Mutating an antibody Fv against an OmpR/PhoB-type domain

The target is an OmpR/PhoB-type domain-containing protein from the Rhizobium/Agrobacterium group.

Target sequence: MNHIPQTSQFCCPSCGGHIGTAAPLEQVVENITQPSRRIIMAMLAEKPGKAVYRDRIIDRIYGGRADGGPDTADHVIAAIVSQLRRQIEPFGWTITNSRGGAGNLAQWRLIPVEVTP

Starting Fv, with heavy chain (HC) and light chain (LC) each numbered sequentially: VH: QVQLVQSGSEVKKPGASVKVSCKASGYNFNDDSLSWVRQAPGQGLEWMGWIKLYRSRRKYGNNLQGRVTVTTDTSTATAYMEVRSLTSDDTAVYYCARRNLEDEDLPFDVWGQGTLVTVSS VL: DVVMTQSPLSLPVTLGQPASISCRSSQSLIDLAGEILLNWFQQRPGQSPRRLIYKVSDRVSGVPDRFSGSGSGTTFTLKISRVEAEDVGIYYCMQVAHSPDTFGQGTKVEIK

This is the structural model for those sequences.
């Protein structure tokens, strides 16, 4: 369960005022100004709830480099996703991740914050 | 817990090859990467390369390309580093090390115990 | 390759006194997340290296608070506020922002 219900405490990304439900996703996307966060958010927001794999993000951000990116590309992407998650949670959205067993890749999904029954 | 256990010391002649093994336990071998670092006697650390198993990618130091090959056996969670065409300059302790790829956790380094490779005529 | 230059290469210190090691990089180490990817490692005699500091100043869990890192631009410093006997060894800075990863030459800390 993704925790704390925040239905009455979400913030509007445009004005900062209280809202009772997750902000419209378009407004959340427009609020993001950091270049790498914008790229990742655009990928996640294309189809909310659908998995976006770490390798696809690495390829989008670093795919134009002959060296394929730094040795730490995986950690850098994970750090940016973490930063992005914290940035959008006040607006009623979060990013979940999962890791599988052998051969599985890290993946992230954009979803609205769930209300606990 | 997380461990990397390396093969024992080796003595080789110039021109030969050596294959150092690094057996992982306590984590999902296929979801991570391993780096290889060597240290010649009385000298500093030299990065040799890495393998990212989840991407099937390898990188080596620029002056080592063509002599070093990293392979893996996923059924035994073991990585192997082979150095070919050995010279006395390759005498060193060879380490494998796990690079933490967790997205929100602090980096966590695990190093093997080291494998001494001595190249002498 | 990014060159990492340490000074001094040999550092005899008195127990209980501070020690300071400098490291300079030939290029910026800022990543796309805005973090500076500079690590410090310790290698005690006869042991494998261990990481003390990552991202310039963040201590690895279990590392004593007498170790601190700082820096800006391309110049970085590891400080030991009060050297203890167990701090003897070789200290390396390492950059992981550019491929390939590169180490400084190492600084040997010993008790005089």
């Amino acid at each position: 369960m993704n925790h704390i219900p925040q239905t009455s405490q979400f913030c509007c990304p445009s004005c900062g005022g209280h809202i009772g439900t997750a902000a419209p996703l378009e407004q959340v996307v427009e609020n993001i100004t950091q270049p790498s966060r914008r790229i990742i958010m655009a990928m996640l927001a294309e189809k909310p709830g659908k998995a976006v794999y770490r390798d696809r993000i690495i390829d989008r951000i670093y795919g134009g480099r002959a060296d394929g990116g730094p040795d730490t590309a995986d950690h850098v992407i994970a750090a940016i996703v973490s930063q992005l998650r914290r940035q959008i949670e006040p607006f009623g959205w979060t990013i979940t991740n999962s890791r599988g067993g052998a051969g599985n890749l890290a993946q992230w999904r954009l979803i609205p914050v769930e209300v606990t029954p | 817990q997380v461990q990397l256990v390396q093969s024992g010391s080796e003595v080789k002649k110039p021109g030969a090859s050596v294959k150092v093994s690094c057996k992982a336990s306590g984590y999902n071998f296929n979801d991570d990467s391993l780096s290889w670092v060597r240290q010649a006697p009385g000298q500093g650390l030299e990065w040799m390369g890495w393998i990212k198993l989840y991407r099937s990618r390898r990188k080596y130091g620029n002056n080592l390309q063509g002599r070093v090959t990293v392979t893996t056996d996923t059924s035994t969670a073991t990585a192997y580093m082979e150095v070919r065409s050995l010279t006395s300059d390759d005498t060193a302790v060879y380490y494998c090390a796990r690079r933490n790829l967790e997205d929100e956790d602090l980096p966590f380094d695990v190093w093997g115990q080291g494998t001494l490779v001595t190249v002498s005529s | 390759d990014v060159v990492m230059t340490q000074s001094p290469l040999s550092l005899p210190v008195t127990l209980g006194q501070p020690a300071s090691i400098s490291c300079r990089s030939s290029q910026s180490l800022i990543d796309l997340a805005g973090e500076i990817l500079l690590n410090w490692f310790q290698q005690r005699p006869g042991q494998s290296p261990r990481r003390l500091i990552y991202k310039v100043s963040d201590r690895v869990s279990g590392v004593p608070d007498r170790f601190s890192g700082s820096g800006s631009g391309t110049t970085f410093t590891l400080k030991i506020s009060r050297v203890e006997a167990e701090d003897v060894g070789i200290y390396y800075c390492m950059q992981v922002a550019h491929s390939p990863d590169t180490f400084g030459q190492g600084t040997k800390v010993e008790i005089k």

Every structure and outcome here is a model's prediction, untested by experiment.

The first mutant changes LC serine 99 to leucine. In the starting design, our first incumbent, this serine hydrogen-bonds to the target's Asp71. Predicted affinity falls sharply, and the model finds no reliable pose. Leucine has no hydroxyl to offer the carboxylate, which probably explains the loss.

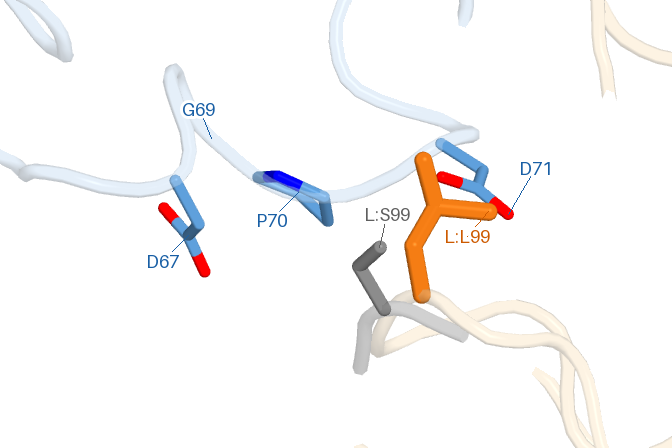
LC serine 99 to leucine, laid onto the earlier pose near target Pro70 and Asp71, with the old side chain gray, the new one orange and target residues blue. Throughout, dashed lines are the polar contacts of just the one model drawn; the discussion ignores those that don't recur across predictions.

The next mutant changes HC asparagine 28 to aspartate and HC leucine 101 to phenylalanine. The asparagine grazes target Ala102, while the leucine rests against target Asp74. Predicted affinity is about level, so the incumbent stays. Asp28 finds no lasting partner. Phe101 reaches target His75 as well as Asp74, but HC Tyr54 stops packing against Asp74, so gain and loss may cancel.

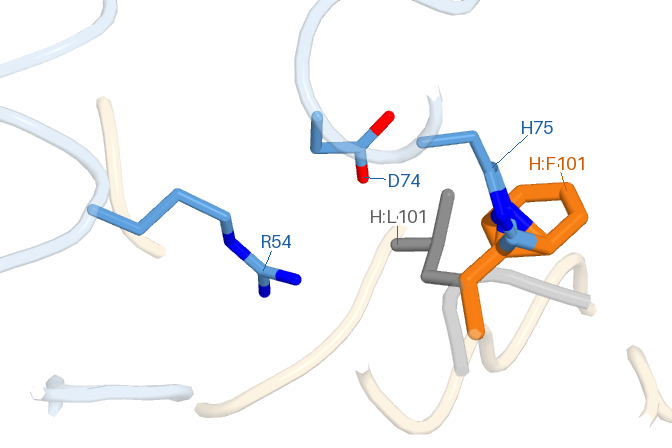
HC leucine 101 to phenylalanine, with target Arg54, Asp74 and His75.

Now we change HC asparagine 28 to lysine and LC leucine 32 to glutamate. The former skims target Ala102, and the latter lies against target Tyr62. This mutant is predicted to bind far worse, and it cannot be placed with confidence. Putting a charge where leucine met an aromatic ring is a plausible cause, though the two mutations cannot be separated.

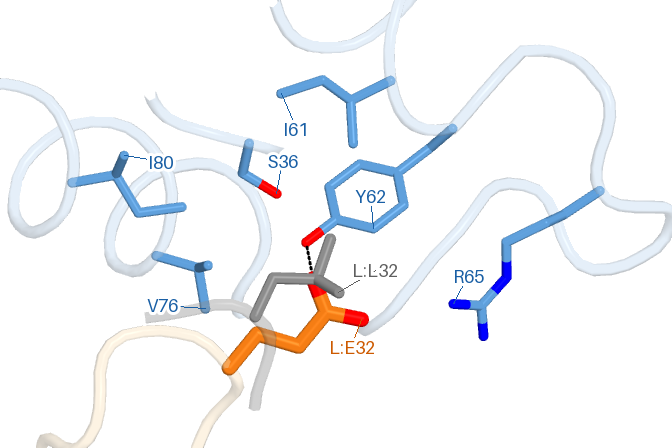
LC leucine 32 to glutamate, with target Ile61, Tyr62, Val76 and Ile80.

Another pair changes HC glutamate 102 to aspartate and LC histidine 98 to glutamate. Glu102 forms a salt bridge with target Arg99, whereas His98 has no consistent contact. Predicted affinity rises, and this mutant becomes the incumbent. The shorter Asp102 keeps the bridge, Glu98 forms one with target Arg65 despite lying near the target's Asp67, and HC Lys52 now packs against target Asp74. The added charge pair may help, but either mutation could be responsible.

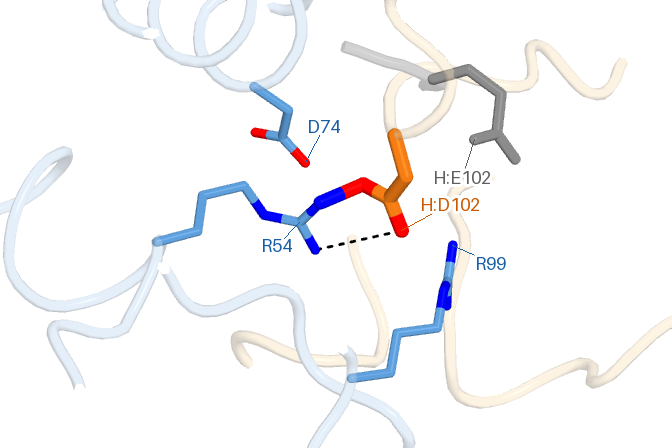
HC glutamate 102 to aspartate, with target Arg54, Asp74 and Arg99.

On that background comes LC valine 96 to leucine. The valine nestles against target Thr72 and shares a backbone hydrogen bond with it. The mutation is predicted to strengthen binding and is carried forward. Leucine makes the same contacts, but its surroundings shift: HC Arg99 and LC Asp101 gain backbone hydrogen bonds with target Asp71, while salt bridges from HC Arg57 to target Asp59 and from HC Glu104 to target Arg85 disappear. The longer side chain may seat the Fv better around Asp71 and Thr72.

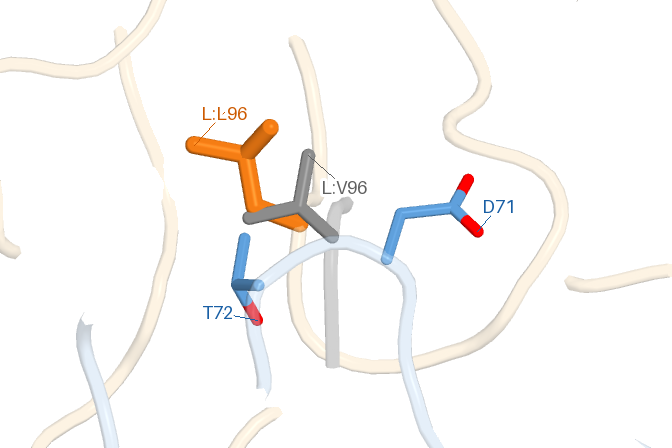
LC valine 96 to leucine, with target Asp71 and Thr72.

We next try HC leucine 101 to phenylalanine on its own. In the incumbent, the leucine touches target Arg54 and Asp74. Predicted affinity falls steeply, and no dependable pose emerges. The ring was tolerated earlier, alongside HC Asp28 and before the adopted mutations, so the adjusted interface may have less room for it. A result on one background need not transfer to another.

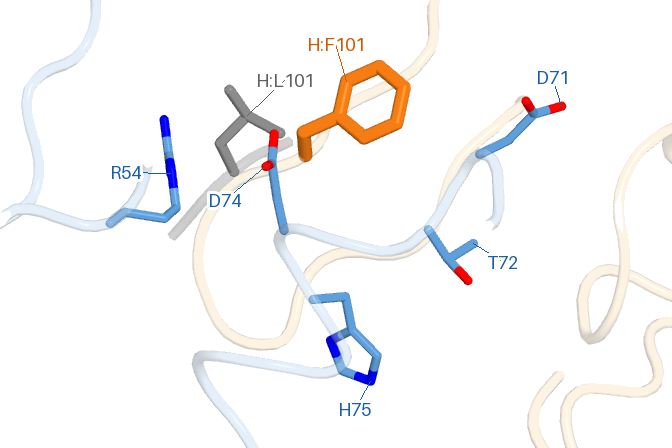
HC leucine 101 to phenylalanine, with target Arg54, Asp74 and His75.

The following mutant changes HC asparagine 28 to arginine and LC leucine 32 to phenylalanine. Asn28 now hydrogen-bonds to the backbone of target Gly100, and Leu32 still meets target Tyr62. The pair is predicted to weaken binding and is dropped. Arg28 only brushes target Asn104. Phe32 trades Tyr62 for the target's Ser36, Ile39, Ile61 and Ile80, while LC Asp101 loses its backbone bond to target Asp71. Broader packing in one place may disturb the fit in another, although neither mutation is isolated.

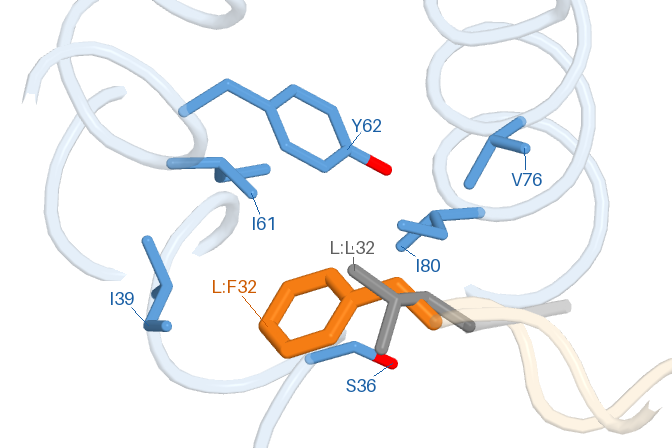
LC leucine 32 to phenylalanine, with target Ser36, Ile39, Ile61, Tyr62 and Ile80.

Next is HC tyrosine 54 to arginine. The tyrosine hydrogen-bonds to target Asp74 and packs against it and target Leu105. The mutant is predicted to bind much worse. Its arginine forms salt bridges with target Asp55 and Asp74 but sits close to the target's own Arg54. Despite some gains elsewhere, HC Leu101 leaves Asp74, and backbone bonds with target Asp71 from HC Arg99 and LC Asp101 vanish. Repulsion and lost ring packing probably outweigh the bridges.

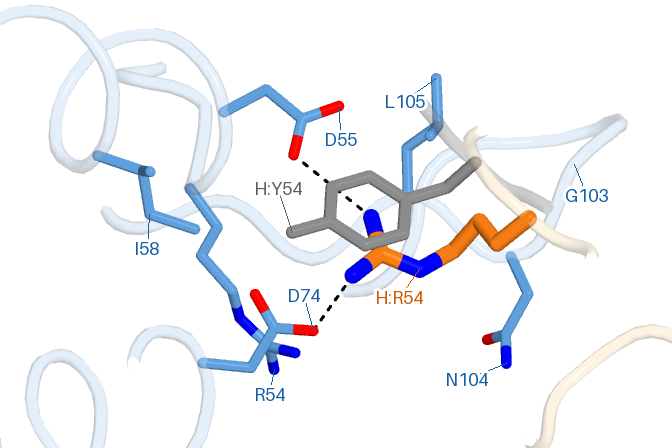
HC tyrosine 54 to arginine, with target Arg54, Asp55, Asp74 and Leu105.

We then change LC serine 99 to lysine, replacing the hydroxyl that bonds to target Asp71. Predicted affinity falls a long way, with no trustworthy pose. Lysine could in principle pair with aspartate, but the site seems to need a short hydrogen-bond donor more than an opposite charge.

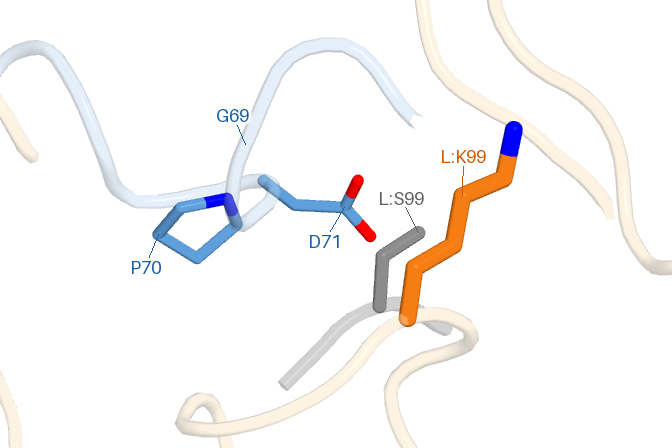
LC serine 99 to lysine, laid onto the earlier pose near target Gly69, Pro70 and Asp71.

A single mutation takes HC asparagine 28 to tyrosine, at the position that bonds to the backbone of target Gly100. Binding is predicted to stay about the same, and the incumbent remains. Tyrosine makes no stable contact, so the asparagine's bond appears dispensable. This also hints that LC position 32 drove the losses in the pairs that included it.

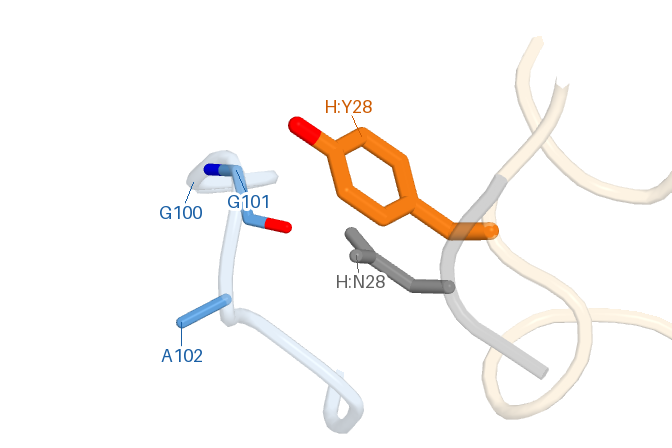
HC asparagine 28 to tyrosine, with target Gly100, Gly101 and Ala102.

Changing LC serine 99 to glycine removes the side chain that bonds to target Asp71. This is predicted to weaken binding severely, and the pose becomes uncertain. Glycine cannot crowd anything, so bulk alone cannot explain the results here. Leucine, lysine and glycine all lack the hydroxyl, the likeliest common cause.

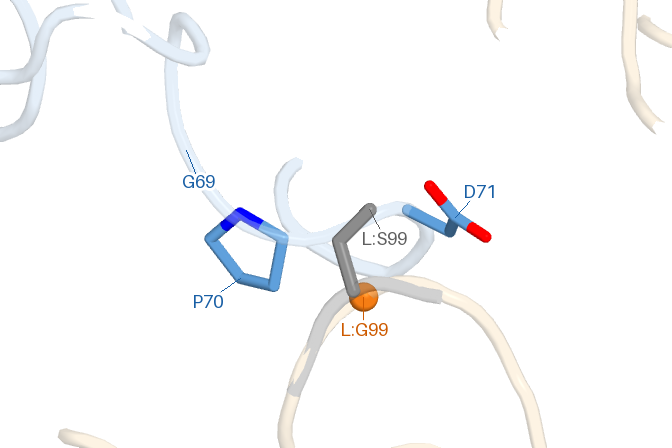
LC serine 99 to glycine, with target Gly69, Pro70 and Asp71.

The next mutation is LC leucine 37 to valine. The leucine makes only glancing contact with target Thr72 and Val76. Predicted affinity falls. Valine no longer reliably reaches the target, and target Asp71 loses its packing with HC Arg99 and its backbone bond with LC Asp101. Leucine may support the surrounding loops more than its light contact suggests.

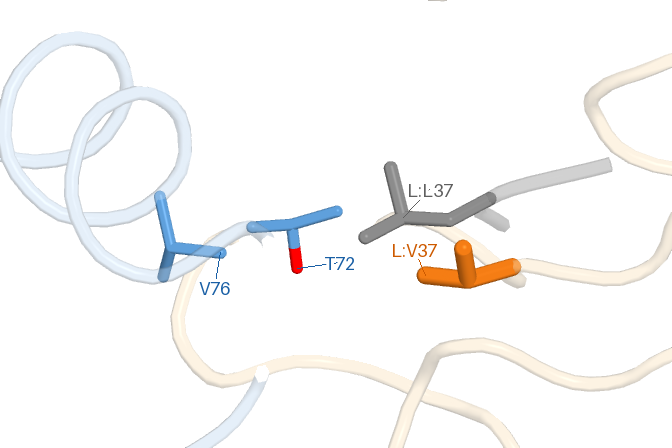
LC leucine 37 to valine, with target Thr72 and Val76.

We turn to LC alanine 33 to glutamine. The alanine sits against target Ala79 and shares a backbone hydrogen bond with target Gln83. The model predicts far worse binding and offers no convincing pose. A methyl group lying this close to a helix probably leaves little space for a long polar side chain.

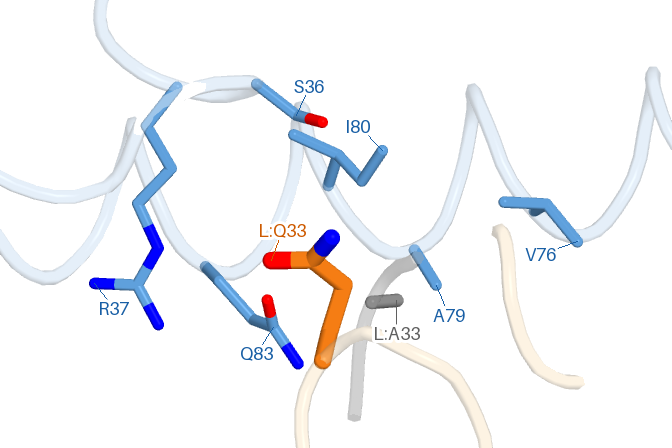
LC alanine 33 to glutamine, with target Ala79, Ile80 and Gln83.

A double mutant changes HC aspartate 102 to histidine and LC glutamate 98 to leucine. Asp102 packs against target Arg99 and forms a salt bridge with it, while Glu98 only grazes target Pro70 in the incumbent. Predicted affinity falls heavily, leaving no credible pose to inspect. Both acids adopted earlier are gone. Losing charges that complement the target's arginines is a reasonable explanation, but their shares are unknown.

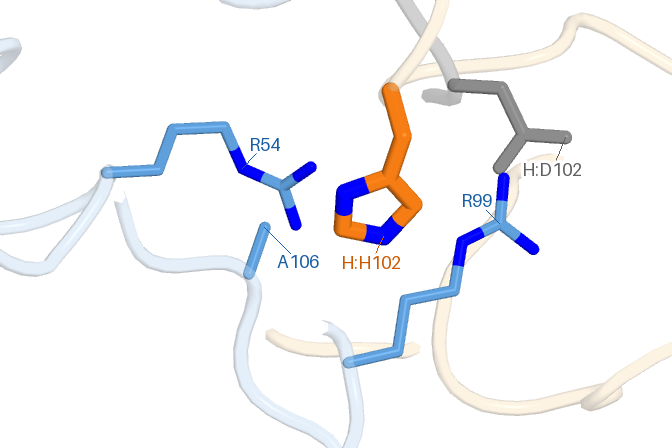
HC aspartate 102 to histidine, with target Arg54, Arg99 and Ala106.

Now comes HC arginine 55 to asparagine. The arginine packs against target Asp55 and forms a salt bridge with target Asp59. This mutant is predicted to bind better and takes over as the incumbent. Asparagine scarcely reaches Asp55, and LC Asp101 loses its backbone bond to target Asp71, but HC Asp31 gains a salt bridge with target Arg99. The local contacts do not explain the gain, though the shorter residue may let the heavy chain settle differently.

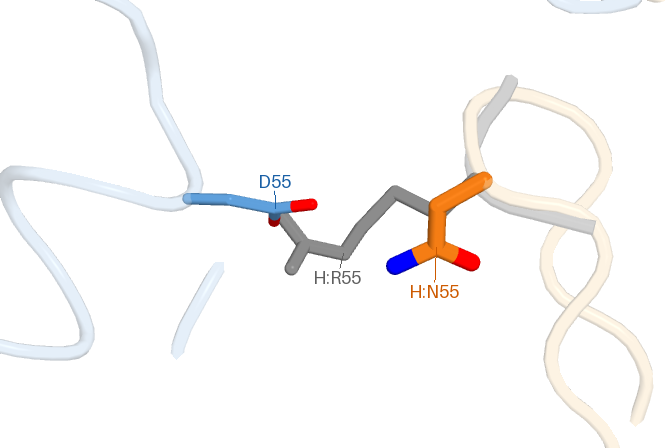
HC arginine 55 to asparagine near target Asp55, with the old binder laid onto the new pose.

From there we change LC aspartate 101 to asparagine. The aspartate lies near the like-charged Asp71 of the target. The mutation is predicted to weaken binding greatly and is discarded. Asparagine hydrogen-bonds to Asp71 and packs against it, and HC Tyr54 gains contact with target Asp55. However, HC Lys52 loses its bond to the Asp71 backbone, and HC Asp105 loses its backbone bond with target His75. The apparently awkward acid may help organize its neighbors.

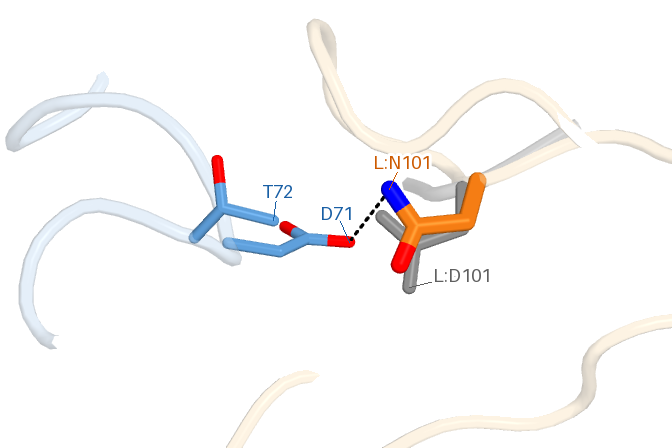
LC aspartate 101 to asparagine, with target Asp71 and Thr72.

The best design carries HC arginine 55 to asparagine, HC glutamate 102 to aspartate, LC valine 96 to leucine and LC histidine 98 to glutamate. It is predicted to bind far better than the starting Fv, with moderate confidence in the modelled interface.

Final sequences: VH: QVQLVQSGSEVKKPGASVKVSCKASGYNFNDDSLSWVRQAPGQGLEWMGWIKLYNSRRKYGNNLQGRVTVTTDTSTATAYMEVRSLTSDDTAVYYCARRNLDDEDLPFDVWGQGTLVTVSS VL: DVVMTQSPLSLPVTLGQPASISCRSSQSLIDLAGEILLNWFQQRPGQSPRRLIYKVSDRVSGVPDRFSGSGSGTTFTLKISRVEAEDVGIYYCMQLAESPDTFGQGTKVEIK

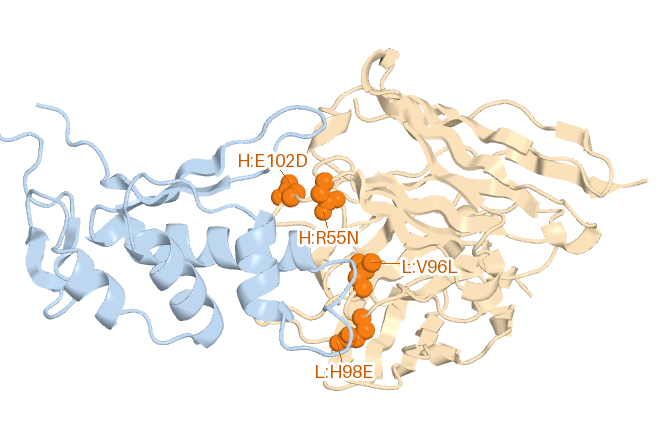
The final complex, with the target pale blue, the Fv pale orange and the side chains that differ from the start as orange spheres.

The predictions favor a binder centered on target Asp71, Thr72 and Asp74. Asp71 takes hydrogen bonds from the small hydroxyl of LC Ser99 and from HC Trp50, along with a salt bridge from HC Lys59. Asp74 pairs with HC Lys52 and is flanked by HC Tyr54 and Leu101. Near Thr72, leucine is preferred to valine at both LC 96 and LC 37.

Farther out, the models favor leucine at LC 32 against target Tyr62, tiny alanine at LC 33 against target Ala79, and neutral asparagine over arginine at HC 55. Acids suit the surrounding arginines: HC Asp31 meets target Arg99, HC Glu104 meets target Arg86, and LC Glu98 meets target Arg65. HC 28 appears to matter little.

The predictions argue against removing the LC 99 hydroxyl, adding bulk at LC 33 or HC 101, placing arginine at HC 54, removing the HC 102 and LC 98 acids together, or neutralizing LC Asp101. A new local contact is of little use if it unsettles the network around the target's Asp71 and Asp74.